# Substitutions in a nanobody designed against a DUF1653 protein

The target was a bacterial DUF1653 domain-containing protein.

Target sequence: MNCKRTIMQGQKYRHFKGKEYLVLYIAKHSETLEDLVVYQALYGERGIWVRPLEMFIEQVELEGRLVNRFEEL

Starting nanobody, numbered sequentially along the chain: QVQLVESGGGLVQAGASLRLSCAASGSFDDSDVLSVGWYRQAPGKQRELVAAISSLRGRINYADSVKGRFTISRDRAKNMVYLQMNSLKPEDTAVYYCNFKLEYPGGSSESWGQGTQVTVSS

Computed backbone of the complex, before any changes:
Amino acid sequence: MNCKRTIMQGQKYRHFKGKEYLVLYIAKHSETLEDLVVYQALYGERGIWVRPLEMFIEQVELEGRLVNRFEEL
Amino acid sequence: QVQLVESGGGLVQAGASLRLSCAASGSFDDSDVLSVGWYRQAPGKQRELVAAISSLRGRINYADSVKGRFTISRDRAKNMVYLQMNSLKPEDTAVYYCNFKLEYPGGSSESWGQGTQVTVSS
Repeated sequence: MNCKRTIMQGQKYRHFKGKEYLVLYIAKHSETLEDLVVYQALYGERGIWVRPLEMFIEQVELEGRLVNRFEEL
Repeated sequence: QVQLVESGGGLVQAGASLRLSCAASGSFDDSDVLSVGWYRQAPGKQRELVAAISSLRGRINYADSVKGRFTISRDRAKNMVYLQMNSLKPEDTAVYYCNFKLEYPGGSSESWGQGTQVTVSS
């Protein structure tokens, strides 16, 4: 599927493993110019993570079904 | 990262059994393992799923062509994944690959072994 999802700073998302995250920023990689999503875990030590936007919005195959890696809350 | 080494392949006659083993090593947390599994690829064909165990709910999935004949299992203490193959058919001839899929909070990875040849003669 080639549907482009909009990811919004300040929105909460649920990863398909069930954990929740807050998107803090959308940034650009200084060398490749690809968009990066900066997000914080809403559990545990509340670590901050970064992924390319394409990876953040993509669907993954889970037990024979396609699901969003991150789903809007 | 995860390194995978398969063993147990060989040449057997139709109707025989083989047990494949996959040894996983390297630096990874078991809690990040999303699935473990076996795939196979025959000459001129695409790689296809044979059997997989999902860590999320422990669900096991088999290709229709192997249901009832193959059994996947995992020994987490030894970091081993097994494929018991019974009632082998010439159609099962392929290179069999072990696969681990990991999902971290900040990324994902997929690892494959080098493969082990299984040849079933009639």

All structures and binding effects described here are model predictions, and experiments might show something different.

## 1. E103D + G107S

The first candidate, E103D + G107S in CDR3, was predicted to destabilize the complex greatly relative to the starting design, which remained the baseline. Binder E103 had formed salt bridges with target R51 and R69, hydrogen-bonded to H15 and, through a backbone contact, K17, and rested against H15, F16 and K17. Binder G107 had only grazed target R51 and M55. The candidate could not be placed reliably. Aspartate keeps the charge but may be too short to reach these partners, although G107S could also have contributed.

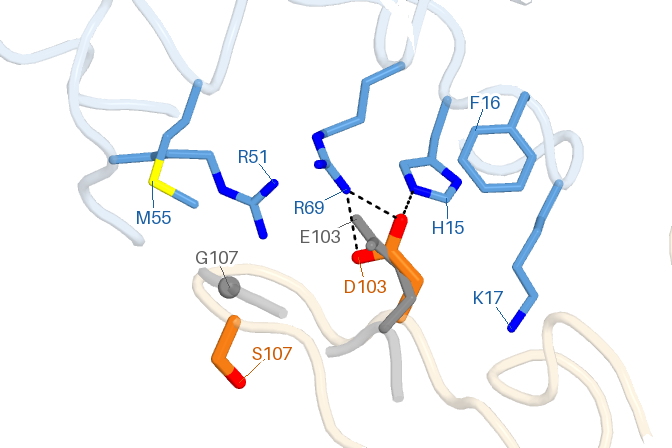
E103D + G107S, with old side chains in gray, new ones in orange and target H15, F16, K17, R51, M55 and R69 in blue. Only one of the repeated predictions is pictured each time, with dashes for its possible hydrogen bonds; the description keeps to bonds found in a majority of the models.

## 2. L34E

With L34E in CDR1, predicted affinity was far lower. The leucine had lain against target F16, and with glutamate no dependable binding mode emerged. The likely cause was the cost of burying a charge against a nonpolar ring.

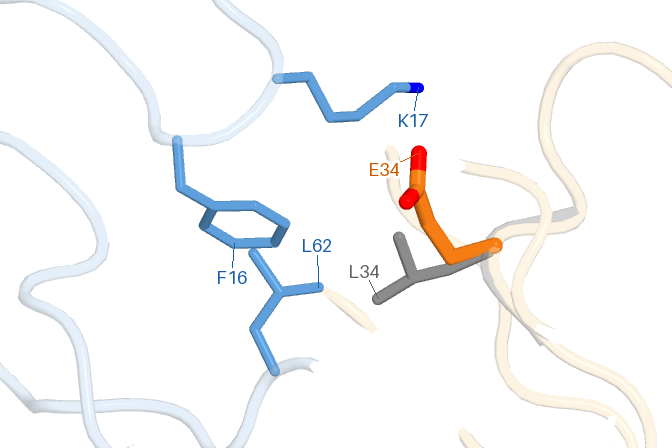
L34E overlaid on the baseline's pose, with target F16, K17 and L62.

## 3. L34G + S54D + E103L

The combination L34G + S54D + E103L underperformed badly in silico. Its position on the target was uncertain, but the old contacts suggested several liabilities. Glycine removed the side chain that had met target F16, aspartate put a negative charge where CDR2's S54 had hydrogen-bonded to target E63, and leucine could not pair with target R51 or R69.

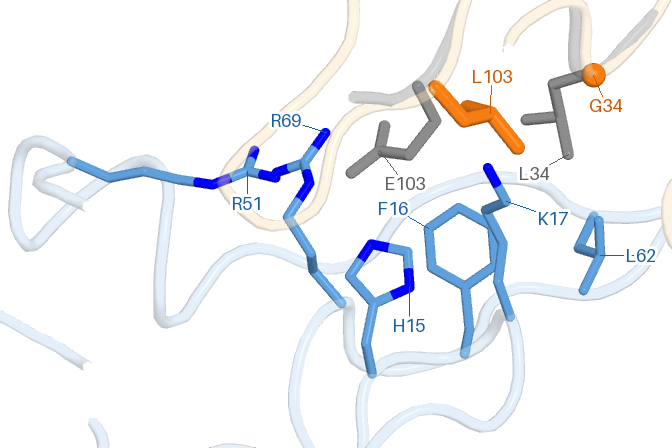
L34G + E103L overlaid on the baseline's pose, with target H15, F16, K17, R51, L62 and R69.

## 4. L34Y + S108R

L34Y + S108R was predicted to stabilize the complex and became the baseline. Tyrosine kept the contact with target F16 and extended to V60 and L62, covering more nonpolar surface. In CDR3, S108 had only brushed the target, whereas arginine lay along target M55 and formed a salt bridge with E58, despite approaching the positive R69. Either substitution, or both, could have supplied the gain.

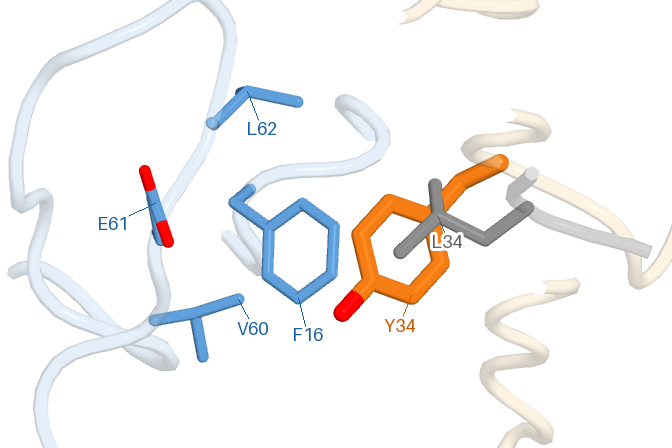
L34Y with target F16, V60, E61 and L62.

## 5. N61L

N61L in CDR2 left predicted affinity essentially unchanged, and the baseline was kept. Asparagine had made marginal contact with target E63 and G64, while leucine settled against E63. That closer fit brought no evident benefit.

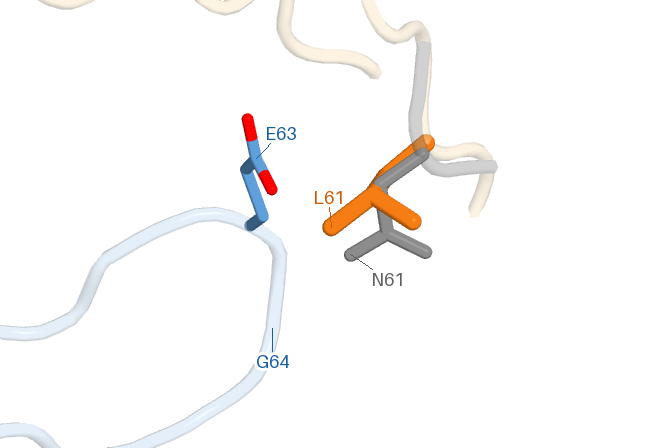
N61L with target E63 and G64.

## 6. G106P + E110N

The CDR3 pair G106P + E110N was predicted to destabilize the complex severely. Binder G106 had skimmed target Y39, W49, V50 and R51, and proline pressed against W49. Position 110 had no persistent contact in either form. Elsewhere, binder D32 gained a salt bridge with target K17, but binder Y34 lost target V60 and L62. Proline's restricted backbone may have altered CDR3 and shifted how the nanobody sat.

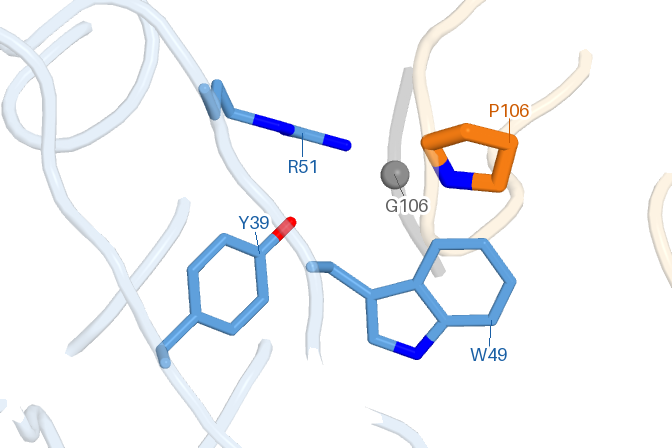
G106P with target Y39, W49 and R51.

## 7. S54G + R57E + N61L

The CDR2 candidate S54G + R57E + N61L outperformed the baseline in silico and replaced it. Glycine gave up serine's hydrogen bond to target E63. At binder position 57, a salt bridge with target E63 was exchanged for one with R65, and the new glutamate also made packing and backbone hydrogen-bond contacts with E63 despite their like charges. Binder L61 rested on target E63 and G64.

Binder L56 and R59 gained backbone hydrogen bonds to target E63 as well, and binder D32 paired with target K17. The loop appeared to have settled more closely around E63. N61L had been neutral alone, which pointed toward the other substitutions or the combination.

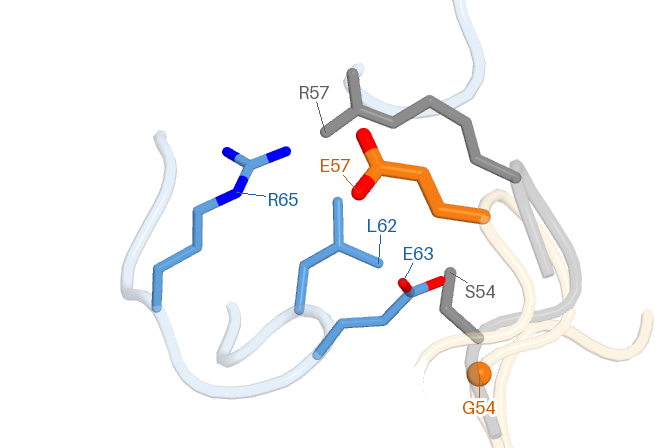
S54G + R57E with target L62, E63 and R65.

## 8. L61I + G106R

Predicted affinity fell sharply with L61I + G106R, and no reliable complex was obtained. Arginine may have been too large for the space glycine occupied beside target W49, and its charge could have been repelled by target R51. Isoleucine might also have disturbed the fit of binder position 61 against target E63 and G64.

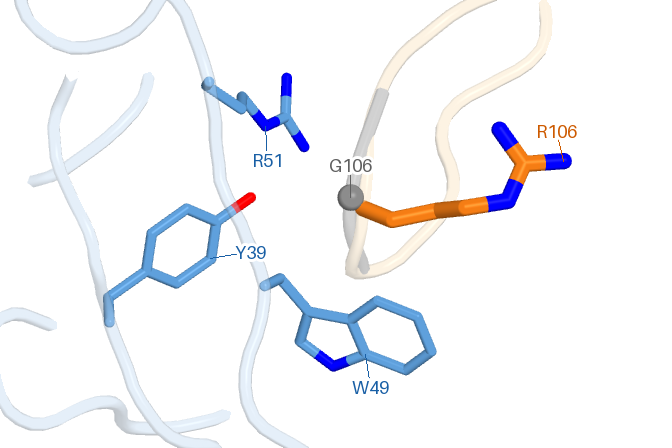
G106R with target Y39, W49 and R51.

## 9. L56I

The CDR2 substitution L56I gave higher predicted affinity and was carried forward. Isoleucine retained leucine's packing with target K17 and L62 and its backbone hydrogen bond to E63, but no longer lay against F16. Meanwhile, binder G58 gained a backbone hydrogen bond to target E63. Branching nearer the backbone restricts conformation, so isoleucine may have favored a loop shape suited to E63.

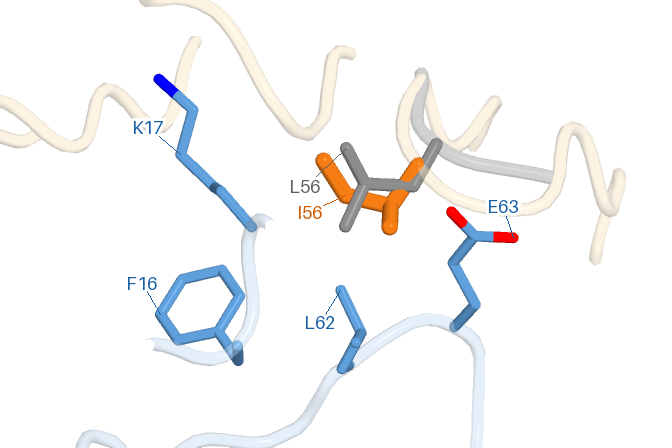
L56I with target F16, K17, L62 and E63.

## 10. I56R + G58T

I56R + G58T underperformed the new baseline by a wide margin in silico. Arginine hydrogen-bonded to the backbone of target K17 but lost isoleucine's contacts with L62 and E63. Threonine made no lasting contact, and binder E57 and R59 also lost their backbone hydrogen bonds to target E63. Losing a compact nonpolar side chain, a flexible glycine or both probably disrupted the loop's fit.

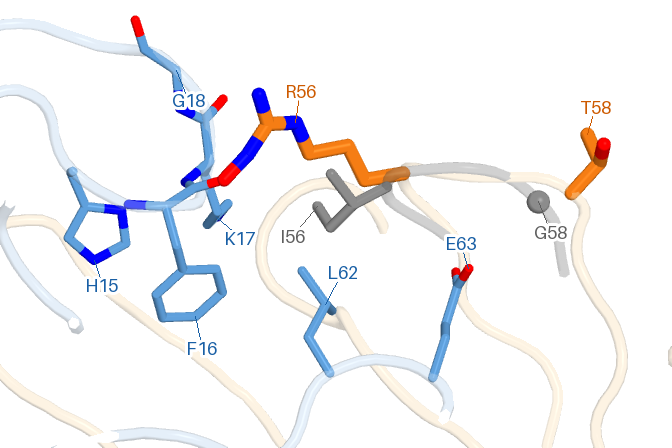
I56R + G58T with target H15, F16, K17, G18, L62 and E63.

## 11. Y34H + Y104W + G106I

Y34H + Y104W + G106I was predicted to be strongly destabilizing. With no trustworthy pose, the reasons could only be inferred. Histidine offered target F16 and V60 a smaller, more polar ring, tryptophan might have disturbed the backbone hydrogen bond between binder position 104 and target R51, and isoleucine added bulk near target W49.

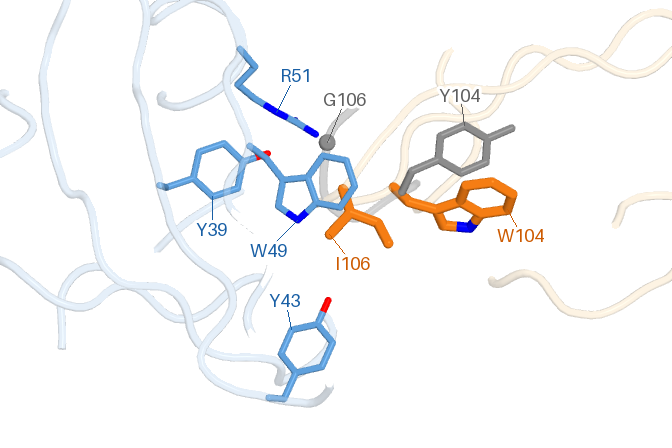
Y104W + G106I with target Y39, Y43, W49 and R51.

## 12. E57K + P105Q

For E57K + P105Q, predicted affinity was lower. Lysine replaced the salt bridge to target R65 with a like-charge approach, and binder R59 lost its backbone hydrogen bond to target E63. In CDR3, glutamine kept proline's contacts with target Y39 and W49 and added a hydrogen bond to Y43, but lost the backbone bond to R51. The new bond apparently did not offset these losses.

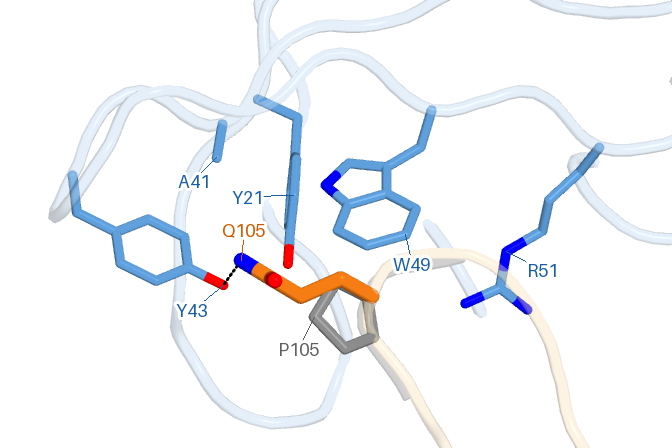
P105Q with target Y21, A41, Y43, W49 and R51.

## 13. G58K + G106H

G58K + G106H underperformed in silico. Lysine preserved the backbone hydrogen bond to target E63, and histidine met target W49 more fully than glycine had. The contacts did not explain the decline.

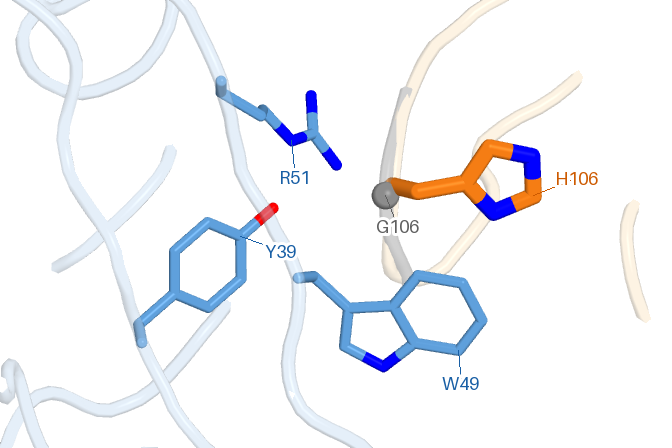
G106H with target Y39, W49 and R51.

## 14. R59E + G106N + G107Y

R59E + G106N + G107Y had much lower predicted affinity, and its binding mode was unresolved. Binder R59 had leaned on target E63, with a backbone hydrogen bond, while sitting near target R65. Glutamate could have eased repulsion from R65 only to introduce it with E63. Replacing both CDR3 glycines may also have crowded the loop near target R51.

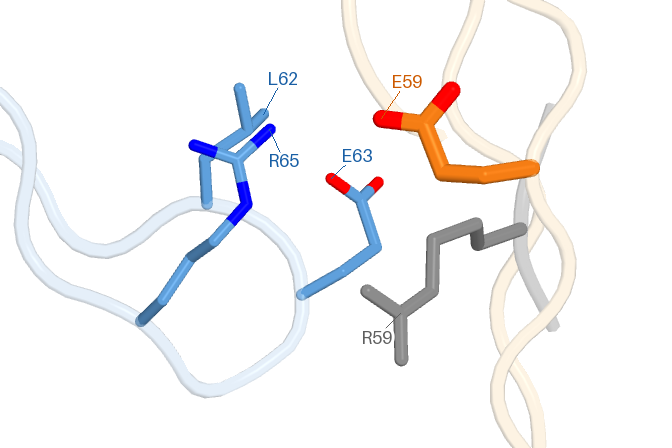
R59E with target L62, E63 and R65.

## 15. I56W + R59Y

I56W + R59Y was predicted to destabilize the complex greatly. Tryptophan lost the packing with target K17 and L62 and scarcely reached E63. Tyrosine still rested on target E63 but lacked the backbone hydrogen bond. Binder E57 also lost its backbone bond to target E63 and its salt bridge with R65, suggesting that one or both rings had displaced CDR2.

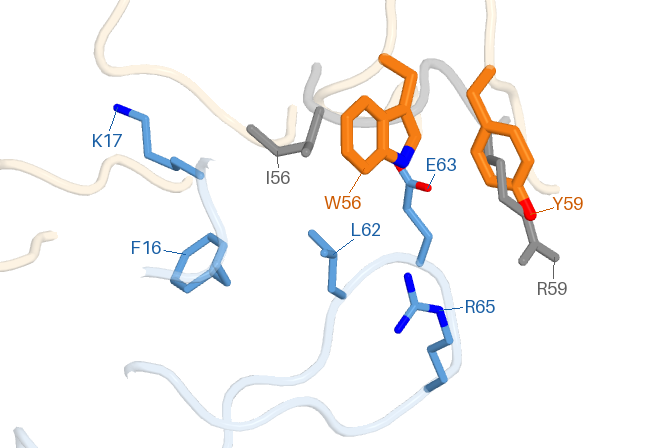
I56W + R59Y with target F16, K17, L62, E63 and R65.

## 16. S55T

S55T in CDR2 performed about as well as the baseline in silico and was not adopted. Both residues made a backbone hydrogen bond to target E63, which seemed indifferent to the added methyl group.

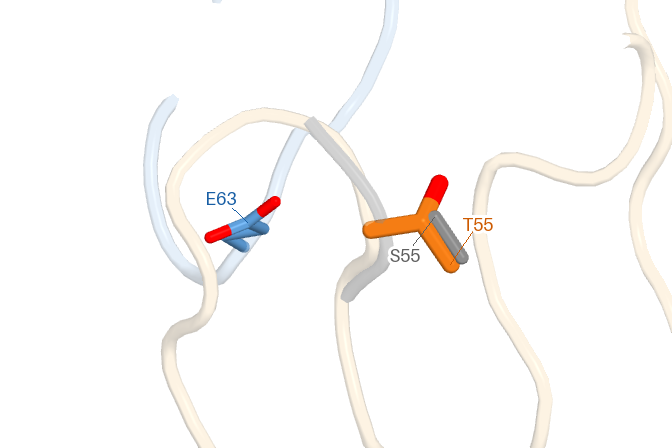
S55T with target E63.

## The resulting design and the target's preferences

The best design was candidate 9, carrying L34Y + S54G + L56I + R57E + N61L + S108R. Its predicted affinity was far higher than that of the starting nanobody, and its interface was modelled with confidence.

Final sequence: QVQLVESGGGLVQAGASLRLSCAASGSFDDSDVYSVGWYRQAPGKQRELVAAIGSIEGRILYADSVKGRFTISRDRAKNMVYLQMNSLKPEDTAVYYCNFKLEYPGGRSESWGQGTQVTVSS

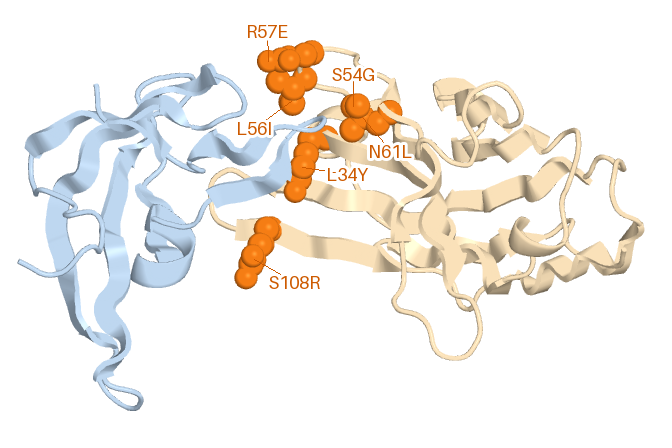
The whole final complex, with the target in pale blue, the binder in pale orange and side chains that differ from the start as orange spheres.

In CDR1, the predictions favored a large, mostly nonpolar side chain at position 34, with tyrosine covering target F16 and V60. Glutamate there was damaging by itself, and glycine and histidine appeared only in poor candidates. Binder S31 and D32 engaged target K17, though neither was varied.

In CDR2, they favored a loop that held target E63 through backbone hydrogen bonds along binder positions 55 to 59. The preferred version had G54 and G58, a compact hydrophobic I56 against target K17 and L62, an acidic E57 facing target R65, and R59 and L61 against target E63. Only L56I was isolated as an improvement. Candidates with arginine or tryptophan at position 56, lysine at 57, or replacements at 58 or 59 fared worse.

In CDR3, they favored keeping E103 within reach of target H15, R51 and R69, Y104 and P105 bonded through the backbone to target R51, and R108 beside target M55 and E58. Every candidate that replaced binder E103, G106 or G107 underperformed, always alongside other substitutions. The predictions therefore argued for leaving these residues alone, including the glycines, whose sparse contacts were no assurance of room for a side chain.